The target was the dipeptidase PepE from Enterobacteriaceae.

Target sequence: MELLLLSNSTLPGKAWLEHALPLIANQLNGRRSAVFIPFAGVTQTWDEYTDKTAEVLAPLGINVTGIHRVADPLAAIEKAEIIIVGGGNTFQLLKESRERGLLAPMADRVKRGALYIGWSARSERAHV

Starting nanobody, numbered sequentially along the chain rather than by an antibody scheme: QVQLQESGGGLVQAGGSLRLSCAASGITFRSAIMAWYRQTPGKQRERIAIIFRSGQTFYVDSVKGRFTISRDDAKNTMYLQMNSLIPEDTAVYYCNLARLRDDGTLNFWGRGTQVTVSS

All structures and binding outcomes described here were predicted by computation, and none was measured in an assay.

## Round 1: T28A and T105L

The variant carrying T28A and T105L was predicted to gain affinity for the target. In CDR3, T105 had rested against the target's helical residues E55 and V56. The larger, nonpolar leucine lay against E55 and P59 instead, while the binder's L100 picked up V56. The binder's framework residue Y37 lost a hydrogen bond to the backbone of target A58. Position 28, in CDR1, made no lasting contact as either residue. Better nonpolar coverage of the helix may have helped, but neither mutation was tested alone. Both were carried forward in the running best.

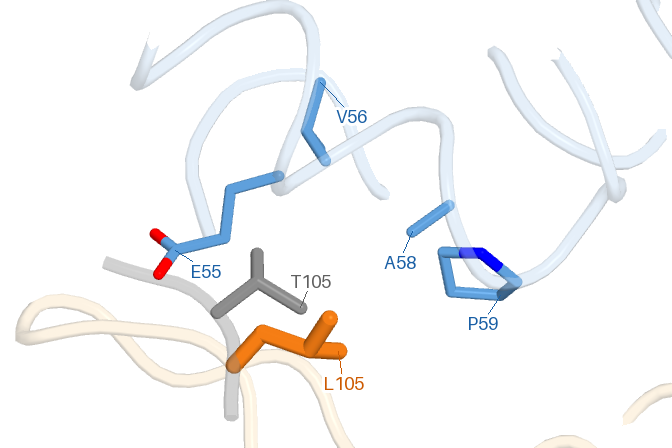
T105L beside target E55, V56, A58 and P59, with the old side chain in gray, the new one in orange and target residues in blue. Throughout, dashed lines are the polar contacts of just the one model drawn; a bond that most other predictions lack is treated as absent in the text.

## Round 2: F52Y

In the model, F52Y seemed to diminish affinity sharply. The CDR2 phenylalanine had covered L21, P22 and A25, a nonpolar patch on another helical stretch of the target. With tyrosine, the binder could not be placed reliably. The added hydroxyl probably lacked either room or a hydrogen-bonding partner there, and F52 was retained.

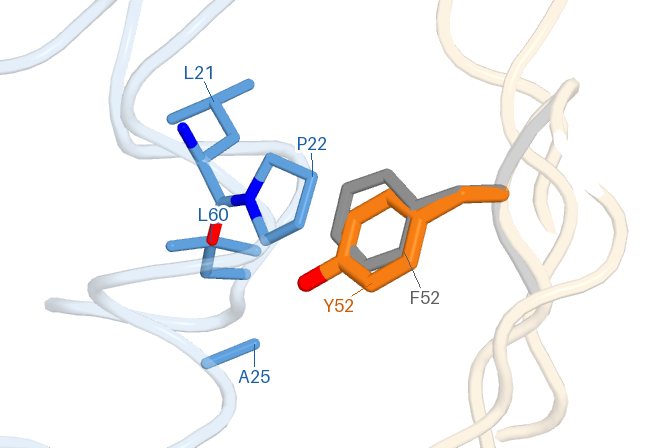
F52Y laid onto the earlier design's pose, with target L21, P22, A25 and L60.

## Round 3: I50T and F58P

When I50T and F58P were modeled together, the complex was greatly destabilized, and no dependable binding orientation emerged. In CDR2, I50 had only grazed the target's P59 and L60, whereas F58 had lain across its P22, A25 and N26. Threonine made one site more polar, and proline removed the aromatic ring from the other while constraining the backbone. Either could have been responsible, and both were discarded.

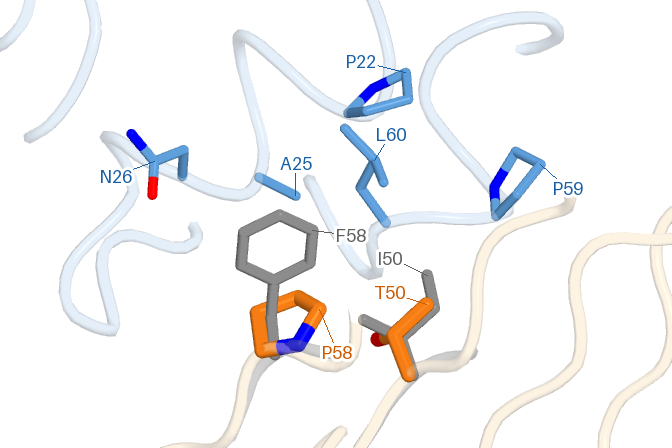
F58P and I50T laid onto the earlier design's pose, with target P22, A25, N26, P59 and L60.

## Round 4: R53G

Against the running best, R53G was predicted to make the nanobody a better binder. The CDR2 arginine had formed a salt bridge with target E18, but it also sat close to the positive charge of target K14. Glycine made no sustained contact. Relief of the repulsion may have outweighed the lost salt bridge, since such bridges often contribute little at a protein surface. R53G joined the running best.

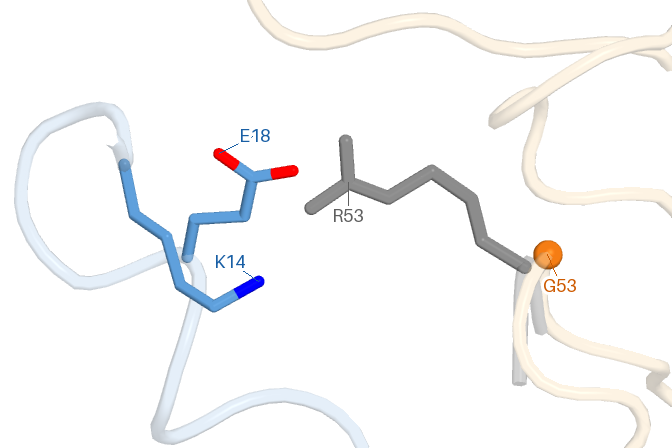
R53G with target K14 and E18.

## Round 5: L106S

For L106S, the predicted outcome was a large loss of affinity. Neither leucine nor serine at this CDR3 position engaged the target steadily, so the contacts did not explain the result. The leucine may have supported the loop from within the nanobody, a role poorly suited to a small polar residue. L106 stayed.

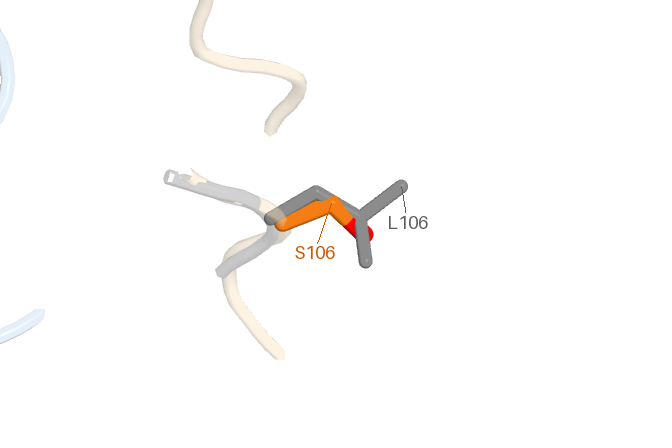
L106S, with no target residue close enough to be drawn.

## Round 6: L105A

The L105A variant was expected to keep roughly the affinity of the running best. Alanine gave up leucine's contact with target P59, but touched E55 and V56 and made a backbone hydrogen bond to E55. Hydrogen bonds also appeared from binder Y37 to the backbone of target A58 and P59, and from binder N107 to that of E55. Meanwhile, binder I33 lost target P59, and binder L100 lost target V56. The polar gains apparently balanced the nonpolar losses, suggesting that a large side chain was not essential here. The running best kept L105.

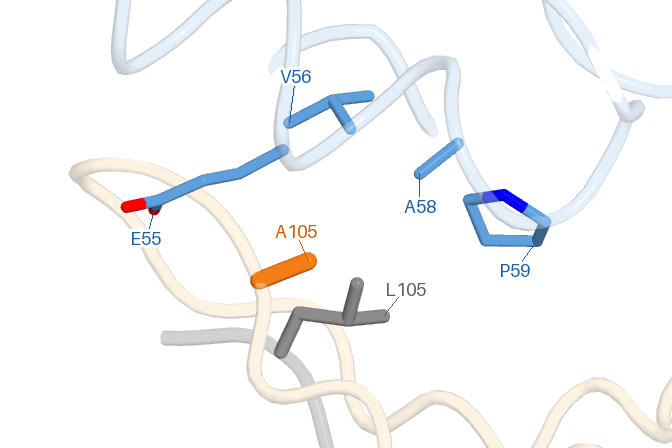
L105A with target E55, V56, A58 and P59.

## Round 7: G104V

G104V seemed to weaken predicted binding severely. The CDR3 glycine had just brushed target E55, and the valine variant had no well-defined position on the target. Glycine permits backbone angles that a β-branched residue resists, so valine may have distorted the loop or crowded the neighboring target helix. Glycine was kept.

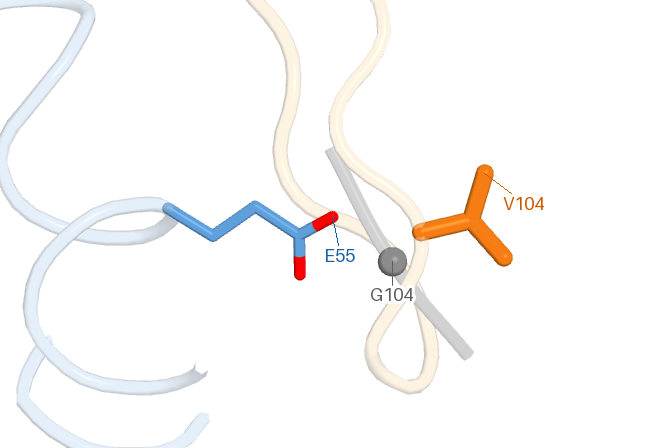
G104V with target E55.

## Round 8: F52T and Q56W

Modeling F52T with Q56W left the complex much less stable, and its arrangement became uncertain. Threonine removed the ring that had covered target L21, P22 and A25, while tryptophan added bulk where the CDR2 glutamine had only skimmed target P22. Loss of the phenylalanine was a plausible cause, given round 2, but the pair could not be separated. Neither mutation was adopted.

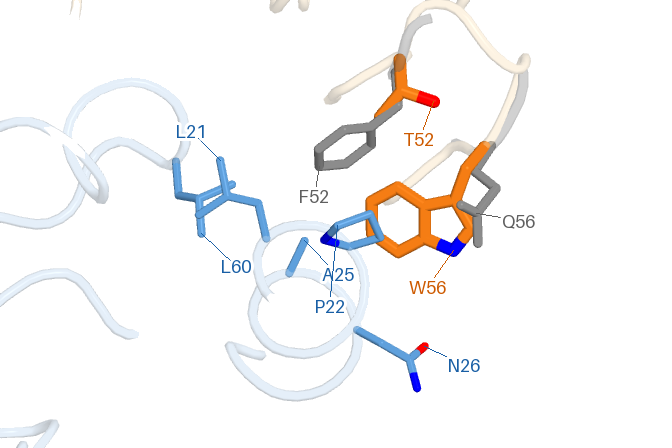
F52T and Q56W laid onto the earlier design's pose, with target L21, P22, A25, N26 and L60.

## Round 9: Q56E

Compared with the running best, Q56E was predicted to yield a stronger binder. Glutamate is close to glutamine in size and shape, and it kept the same marginal contact with target P22. Its negative charge found no new partner on the target, so the contacts left the gain unexplained. Q56E was carried forward.

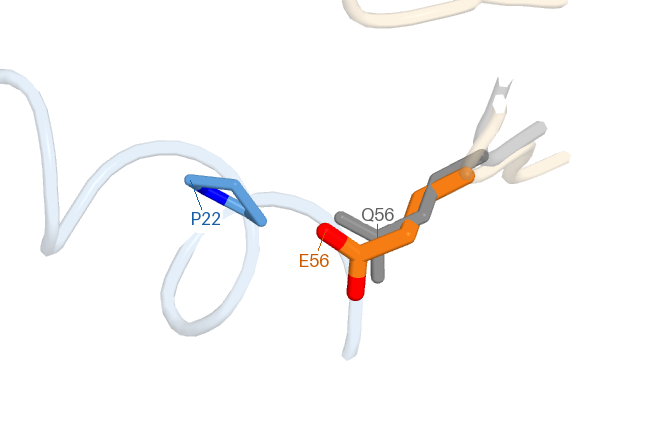
Q56E with target P22.

## Round 10: I33F and F52Y

The computed outcome for I33F with F52Y was a steep fall in affinity. The CDR1 isoleucine had leaned on target P59, and F52 on target L21, P22 and A25. With both replaced, the model could not settle on a binding mode. F52Y alone had done the same in round 2, so little could be learned about phenylalanine at position 33. The running best was unchanged.

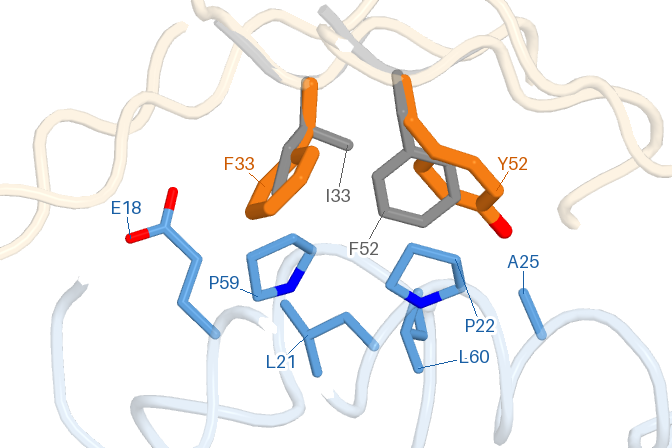
F52Y and I33F laid onto the earlier design's pose, with target E18, L21, P22, A25, P59 and L60.

## Round 11: A98Y

The A98Y variant was predicted to lose much of its affinity. Like the CDR3 alanine, tyrosine touched target P59, and it added a hydrogen bond to the backbone of target E55. The binder's framework residue R47 gained one to the backbone of P59. However, binder I33 lost its contact with P59, and binder Y37 lost both its packing and its backbone hydrogen bond with target G61. The bulky ring probably shifted the binder on the helix, at a cost the new bonds could not repay. A98 remained.

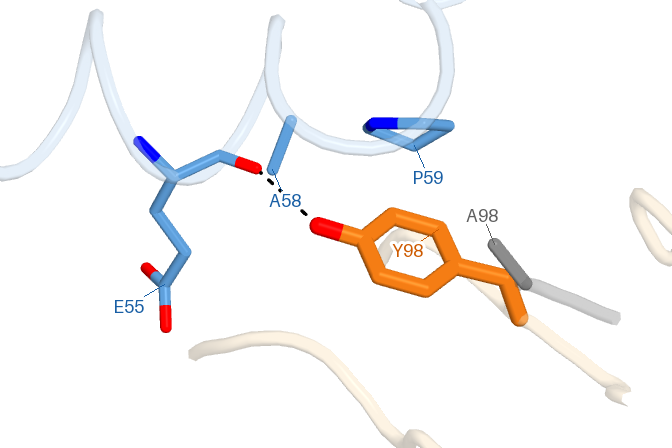
A98Y with target E55, A58 and P59.

## Round 12: I33V and L100K

Together, I33V and L100K appeared to reduce modeled affinity drastically, leaving no trustworthy placement of the binder. I33 had met target P59, while L100 had spanned both helical stretches by touching target E18, L21 and V56. Although lysine might in principle pair with E18, it brought a charge to an otherwise nonpolar site. The shorter valine may also have contributed, and both mutations were dropped.

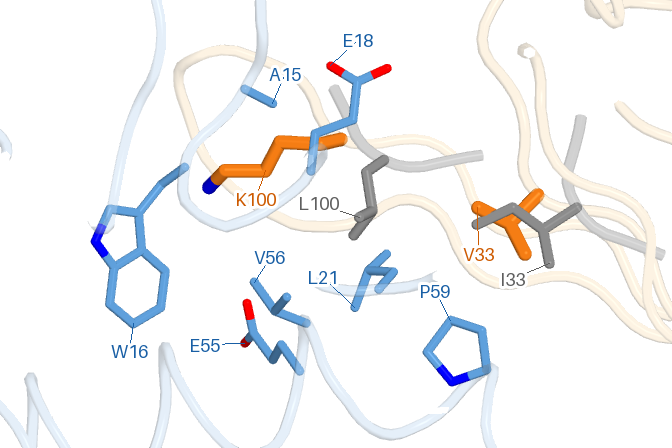
L100K and I33V with target A15, W16, E18, L21, E55, V56 and P59.

## Round 13: L100S

When L100S was modeled, the complex was strongly destabilized, and the binder's position was again unresolved. Serine is polar and was probably too short to replace leucine against target E18, L21 and V56. This mutation isolated position 100 and, in keeping with the lysine variant, suggested a need for a sizable hydrophobic side chain. Leucine was retained.

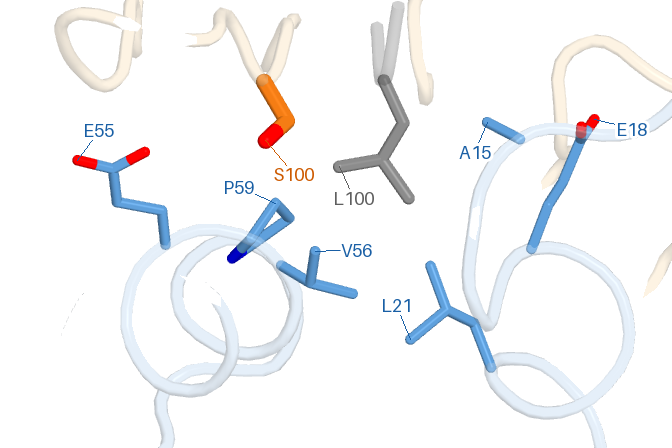
L100S with target A15, E18, L21, E55, V56 and P59.

## Round 14: S31A

Relative to the running best, S31A was predicted to leave the nanobody a poorer binder. The CDR1 serine had lightly touched target E18, whereas alanine made no persistent contact. The hydroxyl may have offered a weak polar interaction or steadied the loop, although so faint a contact could not establish the cause. S31 was kept.

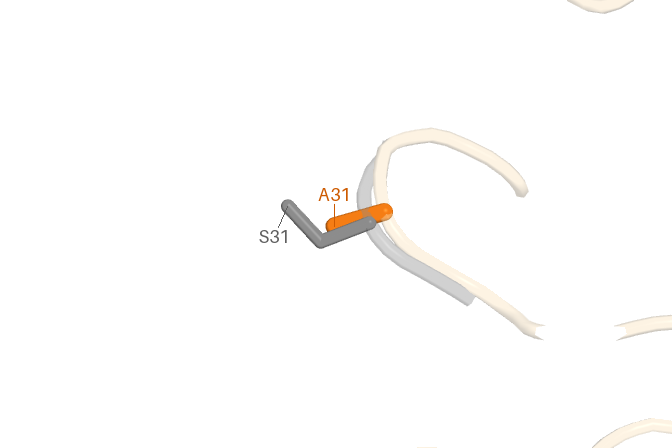
S31A, with no target residue close enough to be drawn.

## Round 15: G53P

For G53P, the prediction was a gain of affinity. Neither residue held a contact with the target, and binder L100 lost its contact with target L21, so the interface offered no direct explanation. Proline restricts the backbone and may have held CDR2 in a shape suited to binding. Like glycine, it also avoided placing a positive charge near target K14. G53P entered the running best.

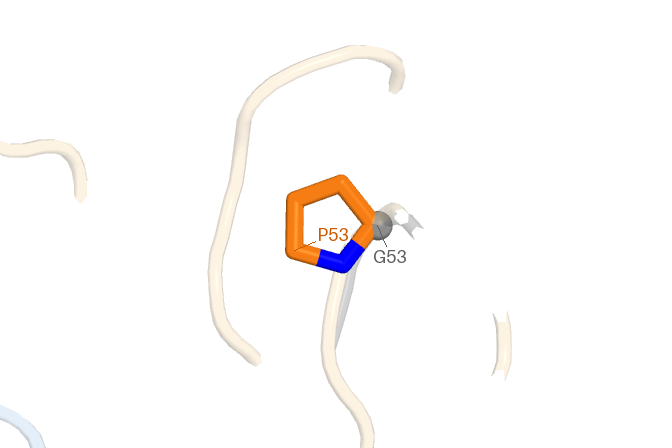
G53P, with no target residue close enough to be drawn.

## Round 16: A98V

The A98V variant was expected to bind far more weakly. Valine still touched target P59, but the surrounding changes repeated those seen with tyrosine. Binder R47 gained a hydrogen bond to the backbone of P59, binder I33 lost P59, and binder Y37 lost its packing and hydrogen bond with target G61. That such different side chains had the same effect suggested room for little more than a methyl group. Alanine stayed.

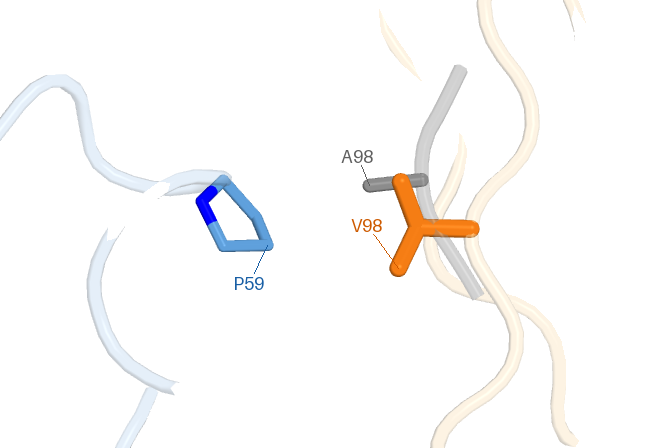
A98V with target P59.

## Round 17: F52H

F52H seemed to lower computed affinity substantially, and no reliable complex was obtained. Histidine preserved a flat ring, but a smaller and more polar one than had covered target L21, P22 and A25. Taken with the tyrosine result, this implied that the patch favored a wholly nonpolar ring, and that aromaticity alone was insufficient. The mutation was set aside.

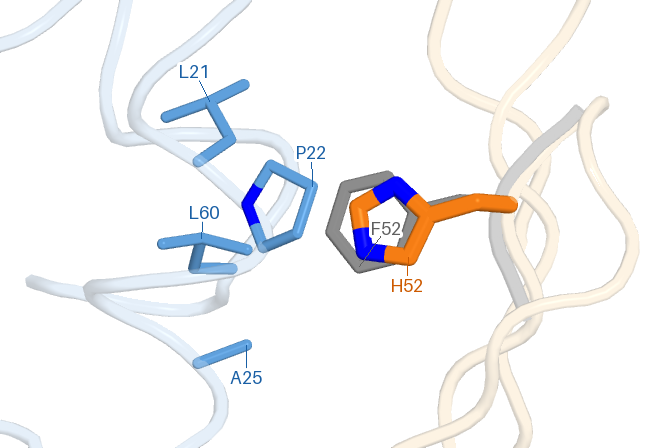
F52H laid onto the earlier design's pose, with target L21, P22, A25 and L60.

## Round 18: F58T

With F58T in the model, the complex was heavily destabilized. Phenylalanine had covered target P22, A25 and N26, but threonine lost P22 and scarcely reached the other two. A new contact between binder F52 and target L60 did not compensate. The broad ring therefore seemed important, and its removal may also have contributed to the result of round 3. F58 was retained.

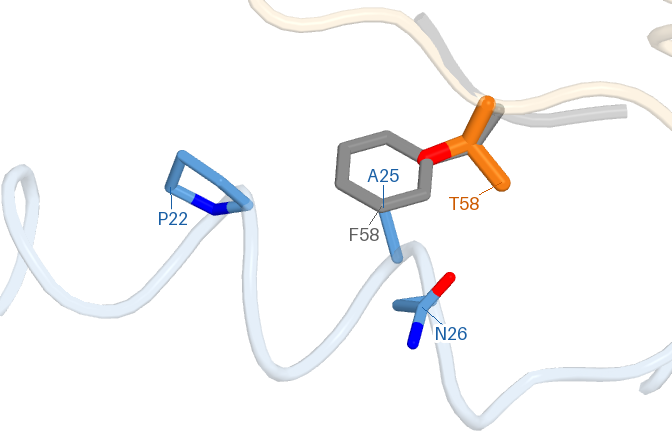
F58T with target P22, A25 and N26.

## The final design

The best design overall came from round 15 and differed from the start by T28A, R53P, Q56E and T105L. It was predicted to bind far better than the starting nanobody, and its interface was modeled with confidence.

Final sequence: QVQLQESGGGLVQAGGSLRLSCAASGIAFRSAIMAWYRQTPGKQRERIAIIFPSGETFYVDSVKGRFTISRDDAKNTMYLQMNSLIPEDTAVYYCNLARLRDDGLLNFWGRGTQVTVSS

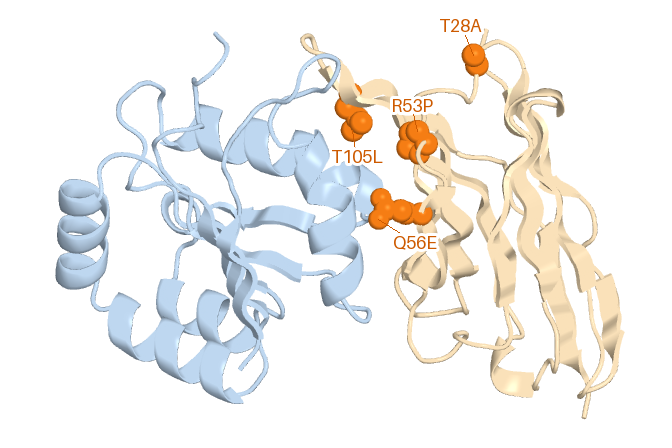
The whole final complex, with the target in pale blue, the binder in pale orange and the side chains that differ from the start as orange spheres.

## What the target favored

The predictions favored nonpolar coverage of two helical stretches of PepE. On the first, binder F52 covered target L21, P22 and A25, and binder F58 covered target P22, A25 and N26. Phenylalanine was preferred over every alternative tried at both positions.

On the second, target P59 was surrounded by the binder's I33, A98, L100 and L105. Position 98 favored a very small side chain. Position 100, which also reached target E18 and V56, favored hydrophobic leucine, while position 105 accepted leucine or alanine. Binder I50 lay against target L60, although neither it nor I33 was varied alone. The binder's framework, never mutated, added hydrogen bonds from Y37 and R47 to the backbone of target G61 and L60, respectively, and from the backbone of Q44 and R45 to target R32.

At the binder's periphery, the predictions favored proline at 53, glutamate at 56, serine at 31, glycine at 104 and leucine at 106, for reasons less evident from the contacts. They argued against polar replacements for F52, F58 or L100, extra bulk at 98 or 104, and arginine at 53 beside target K14, even though it offered a salt bridge.